Antibody variants against an Hpt domain-containing protein

The target is an Hpt domain-containing protein from Calditrichota.

Target sequence: MADKLLDYNDALERLGGDEEFLNELLEELLGQVDENLSQIEQALKSQDYENLKSLAHSLKGASANLNVTRMATHFMELEKRGSEHNIAGADDLLQRVKTDRDELAAFLQRN

Starting antibody Fv, with VH and VL each numbered sequentially: VH: QVQLVQSGAEVKKPGSSVKVSCKASGGSIYYVAIHWVRQAPGQGLEWIGRILLLLGMINYNQKFKGRATITADKSTSTAYMELSSLRSEDTAVYYCARSQRRNRKVLKYWGQGTLVTVSS VL: QIQLTQSPSSLSASVGDRVTITCSASSSVKYIYWYQQKPGKAPKAWIYYTSNLQSGVPSRFSGSGSGTDYTLTISSLQPEDFATYYCQQTDKYPWTFGGGTKVEIK

Co-folded model of the target and the binder:
Amino acid sequence: MADKLLDYNDALERLGGDEEFLNELLEELLGQVDENLSQIEQALKSQDYENLKSLAHSLKGASANLNVTRMATHFMELEKRGSEHNIAGADDLLQRVKTDRDELAAFLQRN
Amino acid sequence: QVQLVQSGAEVKKPGSSVKVSCKASGGSIYYVAIHWVRQAPGQGLEWIGRILLLLGMINYNQKFKGRATITADKSTSTAYMELSSLRSEDTAVYYCARSQRRNRKVLKYWGQGTLVTVSS
Amino acid sequence: QIQLTQSPSSLSASVGDRVTITCSASSSVKYIYWYQQKPGKAPKAWIYYTSNLQSGVPSRFSGSGSGTDYTLTISSLQPEDFATYYCQQTDKYPWTFGGGTKVEIK
């Protein structure tokens, strides 16, 4: 099963066909993910559930707003761990987000 | 014809707070960041922070973390910067600035500035 | 945080002179941005991505550099160019400005 990372064409349509603008927003999303992944890792190590929930919630919303739906789903699962005070499987979820992030970066480099 | 109109000048006592508003016209503030930059009299430019509503992200200069609060209201196209525990060193002109949709790292549009004077 | 050091902090020059302002970053940056500010007014975006002139900026202005060392050059100074020029980096938060270079008429 090939889960679609990003519905690019739908996002592009919502932005009036402005491809350069969409690509700049996706690059901003990548930067925010990179900056916040280290904070999520720190929150998991220190069991800071409130910060984990807050960071994951924000990145879920940003990902969903740009139709990066697979990544949004993985952040939703991290947010759930924060809400439930339960880090079971969170390392695997972080790895899935890192894979999503790498796939998005590769997509943007293709033009 | 993007315009940023800021609230008027304020005179404040040390220890109080100030909240400066920045109303944008000619475009949505959802997809572009609103930045806050200050300039003390006779001094250079100092970046305070920014908000990008699309990503739900706020970034602060660590110098102001704990004292500065940046918010925005999409429905009124207005951004706010609140600075608490004011000191005389906080006397400055406070600017809001906005990027274009493209060249997102260029602060193309600037408000007129809001003078905040902190005097004992 | 990335510190930007501008040199000189001020200069006095005659109309027609070639003026060069330097901006040195404490660590490598991808691009430098330049702003012009006249007394009592907000800064204006002037040069972006190191070398691209904003719309309306005269061609006597140029920007160059890479890594840690960047310049703004005015090939033939005009009366309207007297202002303070700031460099800026956007590679890392907090965004930082140089200290400014005030260009005055001799």

All structures and binding changes here are computed predictions, unconfirmed by measurement.

Should I expect tyrosine in place of VH Leu55, with glutamine in place of VH Arg102, to boost binding?

Prediction: No, expect a decline. In the starting design, Leu55 rests against target Glu28 and Ala62, while Arg102 forms salt bridges with target Asp18 and Glu20. The variant cannot be placed reliably, so its contacts are unknown. The larger ring or the lost charge could be responsible. The starting design remains the baseline.

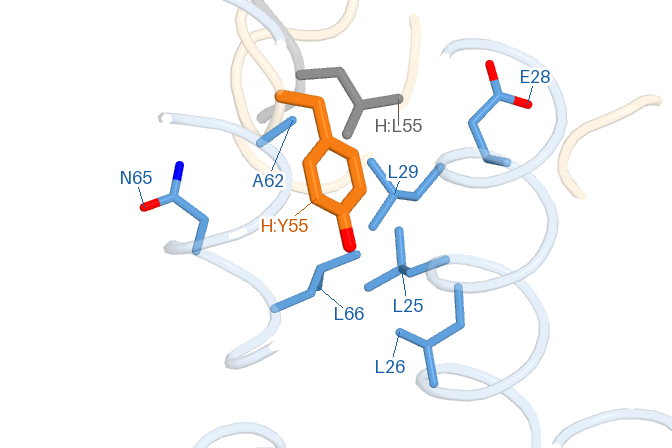
Tyrosine in place of VH Leu55, overlaid on the earlier pose near target Leu25, Glu28 and Ala62, with the old side chain gray, the new one orange and target residues blue. Throughout, dashed lines are the polar contacts of just the one model drawn; a bond that most other predictions lack is treated as absent in the text.

Any binding penalty from asparagine in place of VH Leu52 and tyrosine in place of VH Leu55?

Prediction: Yes, a penalty. Both leucines lie against target Glu28 in the baseline, and the position of their replacements is uncertain. Tyr55 is shared with the previous variant, which casts suspicion on its bulk, but neither variant tests it alone. Both leucines stay.

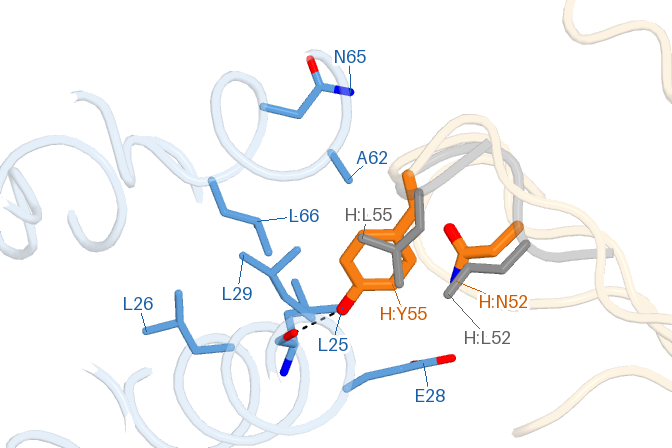
Asparagine in place of VH Leu52 and tyrosine in place of VH Leu55, with target Leu25, Glu28 and Ala62.

Can you say whether leucine in place of VH Met57 raises binding?

Prediction: It does. Methionine contacts target Gln32 and Leu59, whereas leucine contacts Gln32 and Ala62. Elsewhere, VH Leu54 now meets target Phe21, and VH Arg101 gains a salt bridge to target Asp18. The shorter, branched side chain may help the antibody settle against the helices. This variant becomes the baseline.

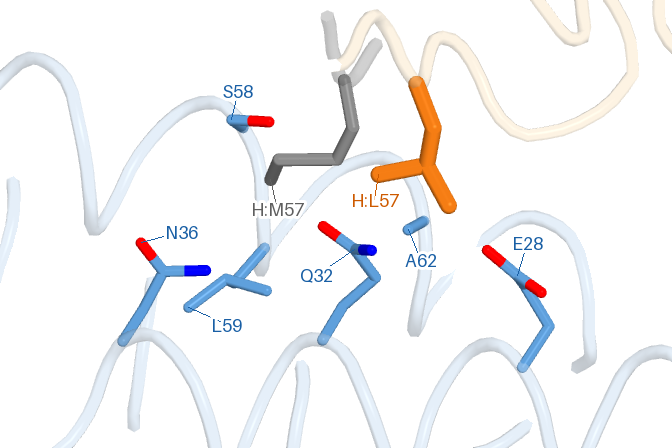
Leucine in place of VH Met57, with target Gln32, Leu59 and Ala62.

How do tyrosine in place of VH Asn59 and leucine in place of VH Arg101 alter the way the binder recognises the target?

Prediction: Recognition worsens sharply. In the baseline, Asn59 hydrogen-bonds to target Gln32, and Arg101 pairs with target Asp18 while leaning on Phe21. No dependable structure emerges for the variant. Leucine cannot supply that salt bridge, though the bulky tyrosine may also contribute. Neither mutation is kept.

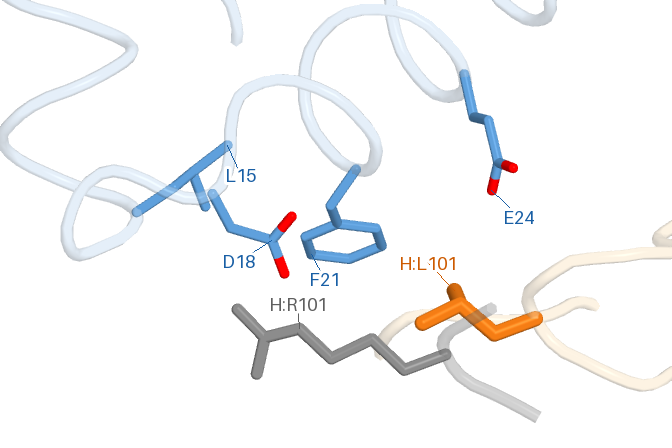
Leucine in place of VH Arg101, with target Leu15, Asp18 and Phe21.

What's serine in place of VH Arg101 likely to do to binding?

Prediction: Likely diminish it greatly. Serine loses the salt bridge to target Asp18 and only grazes Phe21 and Glu24. VH Leu54 also leaves target Phe21, and VH Arg104 loses its salt bridge and hydrogen bond to target Glu24. This single mutation suggests that arginine's reach and charge help hold neighbouring contacts in place. Arg101 stays.

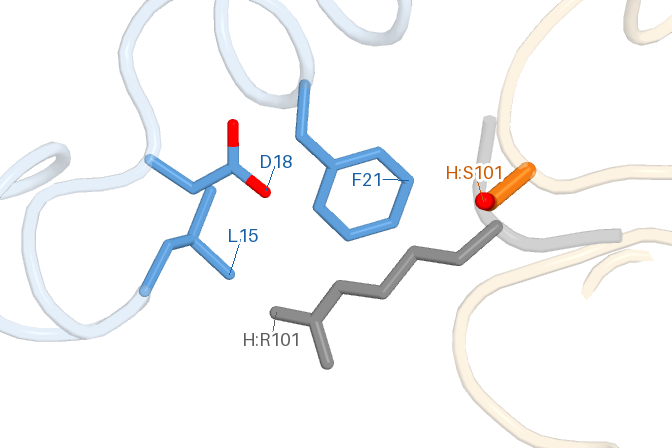
Serine in place of VH Arg101, with target Leu15, Asp18 and Phe21.

Should I expect aspartate in place of VH Tyr31, with leucine in place of VH Arg104, to boost binding?

Prediction: Yes, a large boost is likely. Asp31 touches target Phe21, as the tyrosine does. Leu104 gives up the arginine's salt bridges to target Glu24 and Glu28, but sits against Phe21 and Glu24 and hydrogen-bonds to Glu24 through its own backbone. VH Leu55 also gains contact with target Leu25. Added nonpolar contact may outweigh the lost charge pairs, although neither mutation can be credited alone. Both enter the baseline.

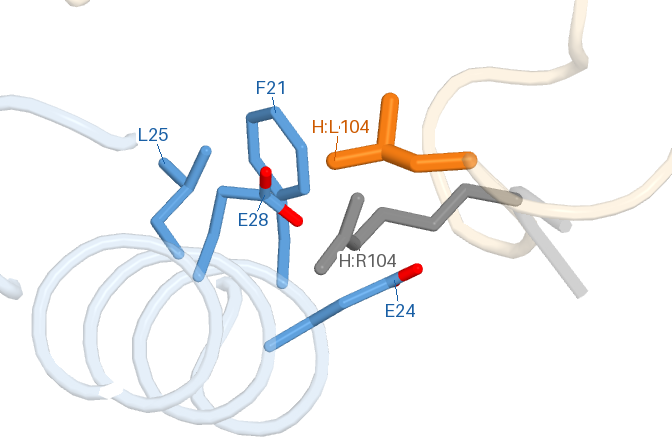
Leucine in place of VH Arg104, with target Phe21, Glu24, Leu25 and Glu28.

Any binding penalty from histidine in place of VH Asn59?

Prediction: Yes, a penalty. Histidine keeps the hydrogen bond to target Gln32 and also presses against that residue, but VH Leu55 loses contact with target Glu28. Accommodating the larger ring may shift the loop. Asn59 is retained.

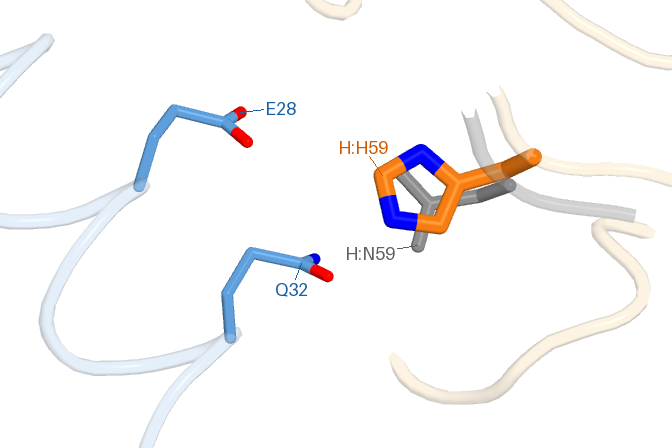
Histidine in place of VH Asn59, with target Glu28 and Gln32.

Can you say whether lysine in place of VH Leu52, with valine in place of VH Arg101, raises binding?

Prediction: It doesn't; it lowers it substantially. In the baseline, Leu52 only brushes target Leu25 and Glu28, while Arg101 engages target Asp18 and Phe21. The variant's placement is too uncertain to describe. Losing Arg101 is a plausible cause, given the serine result, but the lysine may add its own cost. Both mutations are dropped.

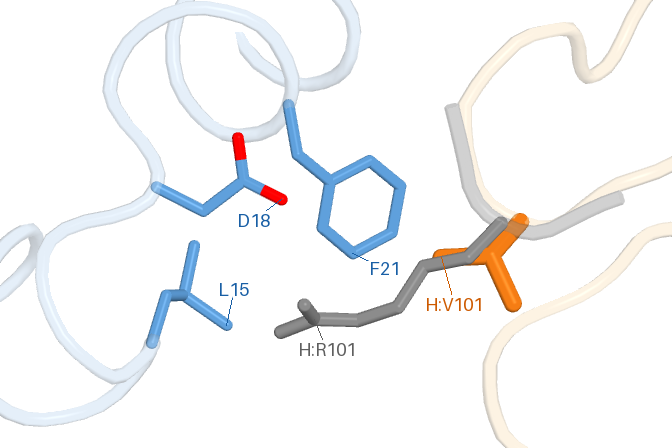
Valine in place of VH Arg101, with target Leu15, Asp18 and Phe21.

How does leucine in place of VH Gly56 alter the way the binder recognises the target?

Prediction: Recognition worsens. Glycine makes glancing contact with target Ser58, and leucine finds no lasting partner on the target. These contacts explain little; the loop may need glycine's small size or backbone freedom. Gly56 stays.

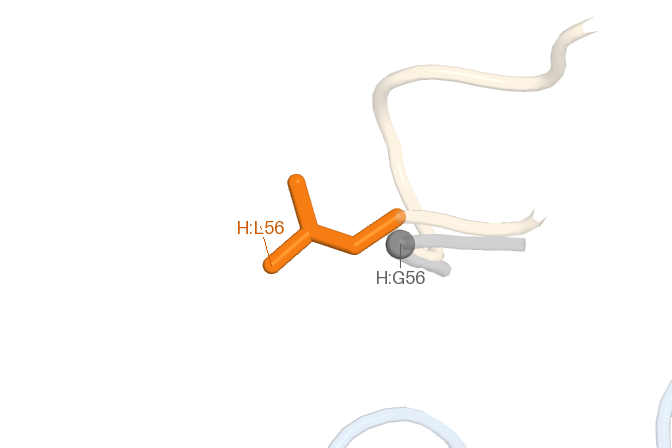
Leucine in place of VH Gly56, with no target residue near enough to show.

What are leucine in place of VH Asp31 and aspartate in place of VL Tyr93 likely to do to binding?

Prediction: Likely diminish it. VH position 31 still touches target Phe21, although VH Leu54 no longer does. Tyr93 hydrogen-bonds to target Glu28 and lies against Glu35, whereas Asp93 brings a negative charge close to Glu35. Repulsion is a reasonable explanation, though the pair does not isolate it. The baseline stands.

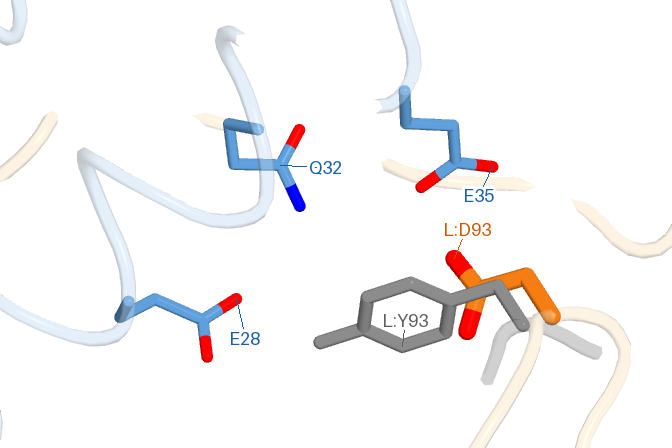
Aspartate in place of VL Tyr93, with target Glu28, Gln32 and Glu35.

Should I expect arginine in place of VH Asn59, with phenylalanine in place of VL Tyr93, to boost binding?

Prediction: No, expect a steep decline. Arg59 keeps the hydrogen bond to target Gln32, lies along that residue, and adds a hydrogen bond to the Gly31 backbone and a salt bridge with Glu35. Phe93 still meets target Glu35 but lacks the hydroxyl that bonds to Glu28. With so much apparently gained, the contacts do not readily explain the decline. Neither mutation is carried forward.

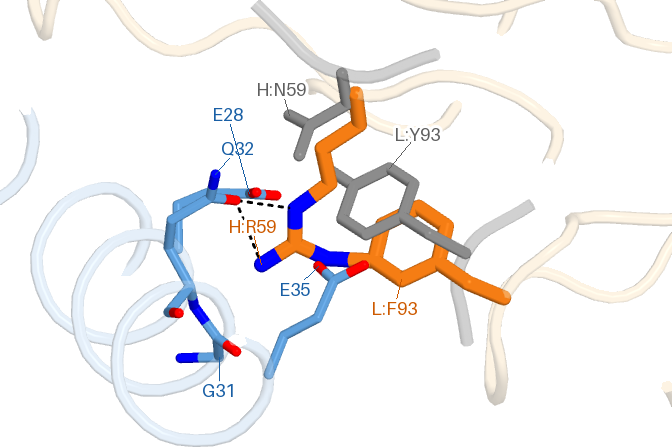
Arginine in place of VH Asn59 and phenylalanine in place of VL Tyr93, with target Glu28, Gly31, Gln32 and Glu35.

Any binding penalty from tyrosine in place of VH Asp31 and isoleucine in place of VH Leu54?

Prediction: None; it's a bonus. Position 31 returns to its starting residue and stays against target Phe21. Ile54 loses the leucine's contact with target Phe21, but keeps the contact with Leu25 and the hydrogen bond from its own backbone to Asn65. An aromatic ring may suit Phe21 better than a carboxylate does, or isoleucine's branching may suit the loop. Both mutations join the baseline.

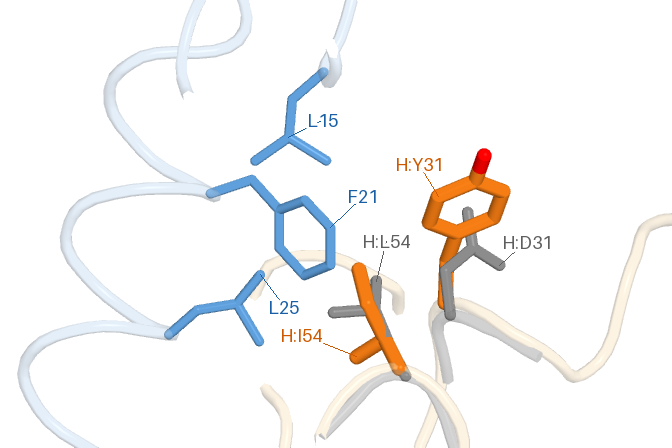
Tyrosine in place of VH Asp31 and isoleucine in place of VH Leu54, with target Leu15, Phe21 and Leu25.

Can you say whether lysine in place of VH Asn103, with tyrosine in place of VH Val106, raises binding?

Prediction: It doesn't; binding is essentially flat. Asn103 hydrogen-bonds through its backbone to target Glu24, which Lys103 only skims. Neither valine nor tyrosine at 106 engages the target consistently. Both side chains seem peripheral, unless their effects cancel. The baseline is unchanged.

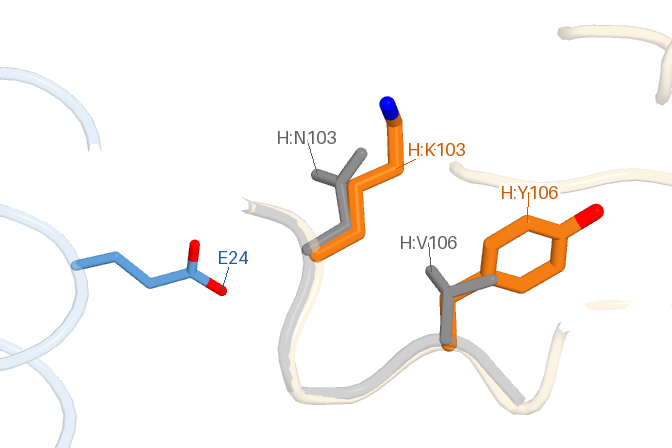
Lysine in place of VH Asn103 and tyrosine in place of VH Val106, with target Glu24.

How do threonine in place of VH Gly56 and serine in place of VH Arg102 alter the way the binder recognises the target?

Prediction: Recognition worsens. Thr56, like glycine, makes only faint contact with target Ser58 and Asn65, and it also grazes Ala62. Ser102 loses the salt bridges to target Asp18 and Glu20 and scarcely reaches Glu24. The missing charge, the missing glycine or both could account for this. Neither mutation is kept.

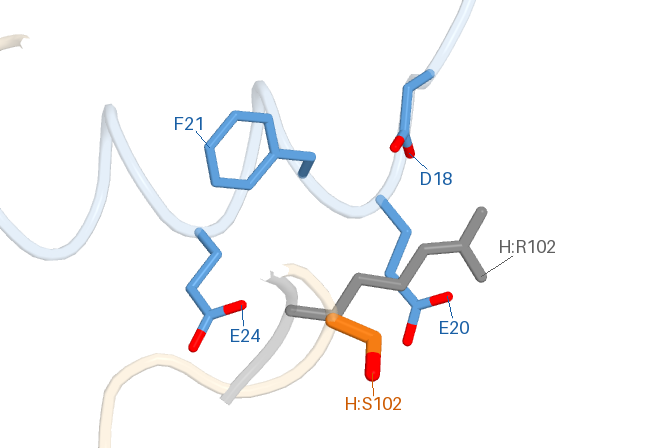
Serine in place of VH Arg102, with target Asp18, Glu20 and Glu24.

What are arginine in place of VH Gly56 and glutamate in place of VL Lys92 likely to do to binding?

Prediction: Likely diminish it severely. Position 56 goes from brushing target Ser58 and Asn65 to brushing only Asn65, and VL position 92 remains at the fringe of target Glu35. Such light contacts leave the size of the loss unexplained. Replacing glycine may strain the loop, and the charge reversal may be unfavourable near an acidic surface. The baseline holds.

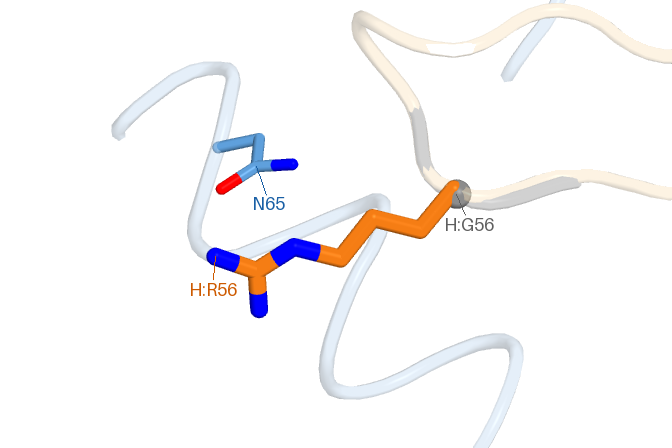
Arginine in place of VH Gly56, with target Asn65.

Should I expect phenylalanine in place of VL Tyr93, on its own, to boost binding?

Prediction: No, expect little change. The ring stays against target Glu35, and the hydroxyl's hydrogen bond, made to target Gln32 in this baseline, appears dispensable. That points to VH Arg59 as the likelier problem in the earlier pairing, although the baseline has since changed. Tyr93 is retained.

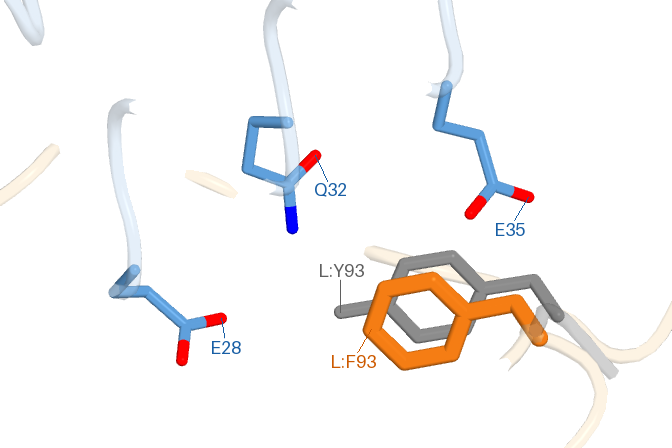
Phenylalanine in place of VL Tyr93, with target Glu28, Gln32 and Glu35.

Any binding penalty from valine in place of VH Leu57?

Prediction: None to speak of, and no bonus either. Valine keeps the contact with target Gln32 but not with Ala62, and VH Leu55 parts from target Leu25. A smaller branched, nonpolar side chain seems sufficient here. Leu57 remains in the baseline.

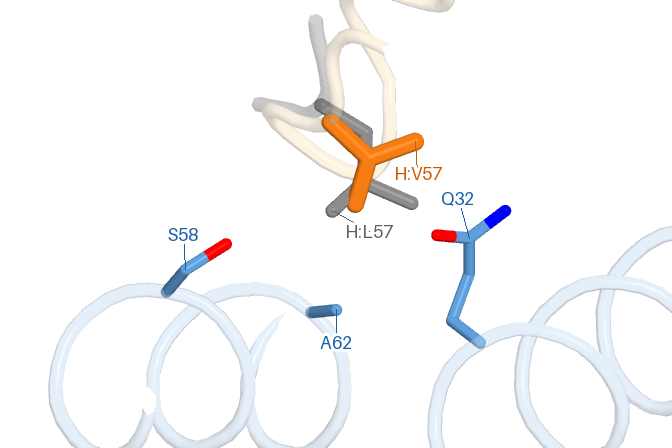
Valine in place of VH Leu57, with target Gln32, Ser58 and Ala62.

Can you say whether serine in place of VH Leu57, with arginine in place of VL Tyr93, raises binding?

Prediction: It doesn't; it lowers it. Ser57 loses target Ala62 and hardly reaches Gln32. Arg93 trades the tyrosine's contacts with target Gln32 and Glu35 for a salt bridge to Glu35. VH Tyr31 gains target Leu15, but VH Leu55, Asn59 and Arg101 lose their respective links to target Leu25, Gln32 and Asp18. These scattered losses probably outweigh the gains, and either mutation could cause them. Both are dropped.

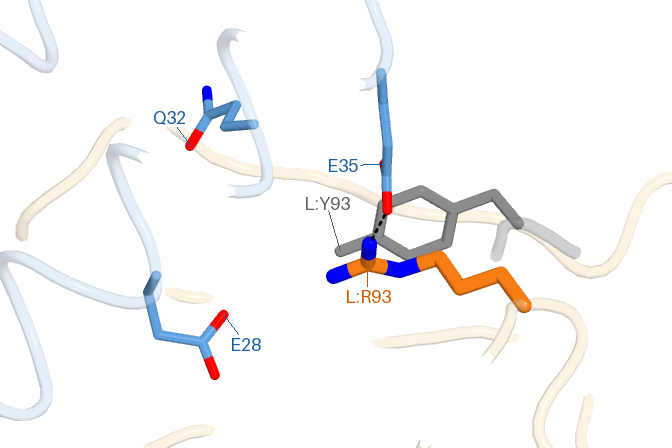
Arginine in place of VL Tyr93, with target Glu28, Gln32 and Glu35.

Which design comes out best overall?

Prediction: The one with isoleucine in place of VH Leu54, leucine in place of VH Met57 and leucine in place of VH Arg104. It is expected to bind far better than the starting design, and its interface is modelled with confidence.

Final design: VH: QVQLVQSGAEVKKPGSSVKVSCKASGGSIYYVAIHWVRQAPGQGLEWIGRILLILGLINYNQKFKGRATITADKSTSTAYMELSSLRSEDTAVYYCARSQRRNLKVLKYWGQGTLVTVSS VL: QIQLTQSPSSLSASVGDRVTITCSASSSVKYIYWYQQKPGKAPKAWIYYTSNLQSGVPSRFSGSGSGTDYTLTISSLQPEDFATYYCQQTDKYPWTFGGGTKVEIK

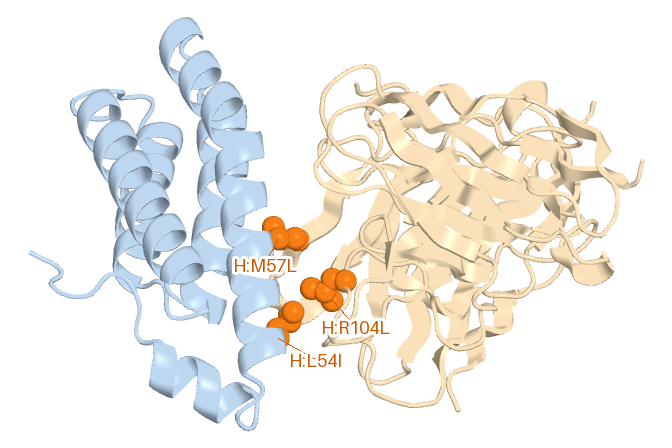
The whole final complex, with the target pale blue, the binder pale orange and the side chains that differ from the start as orange spheres.

What does this target want from a binder?

The predictions favour long, positive side chains facing target Asp18 and Glu20. The clearest case is VH Arg101, which pairs with target Asp18, rests on Phe21 and, in the final design, hydrogen-bonds to the Leu15 backbone. VH Arg102 reaches both acids, though its replacement is tested only alongside other mutations. VH Arg50 pairs with target Glu28 but is untested.

Along the helices, they favour nonpolar or aromatic side chains: VH Tyr31 and Leu104 on target Phe21, VH Ile54 and Leu55 on target Leu25, VH Leu52 beside target Glu28, and leucine or valine at VH position 57 beside target Gln32. Of these, only position 57 is tested alone. They also favour the compact, polar VH Asn59, the flexible VH Gly56, and either tyrosine or phenylalanine at VL position 93.

They argue against removing VH Arg101 or enlarging VH positions 56 and 59. Less firmly, they discourage tyrosine at VH position 55, polar residues at VH positions 52 and 57, and acids at VL positions 92 and 93 near target Glu35. An extra salt bridge is no assurance of better predicted binding, even on this acidic surface.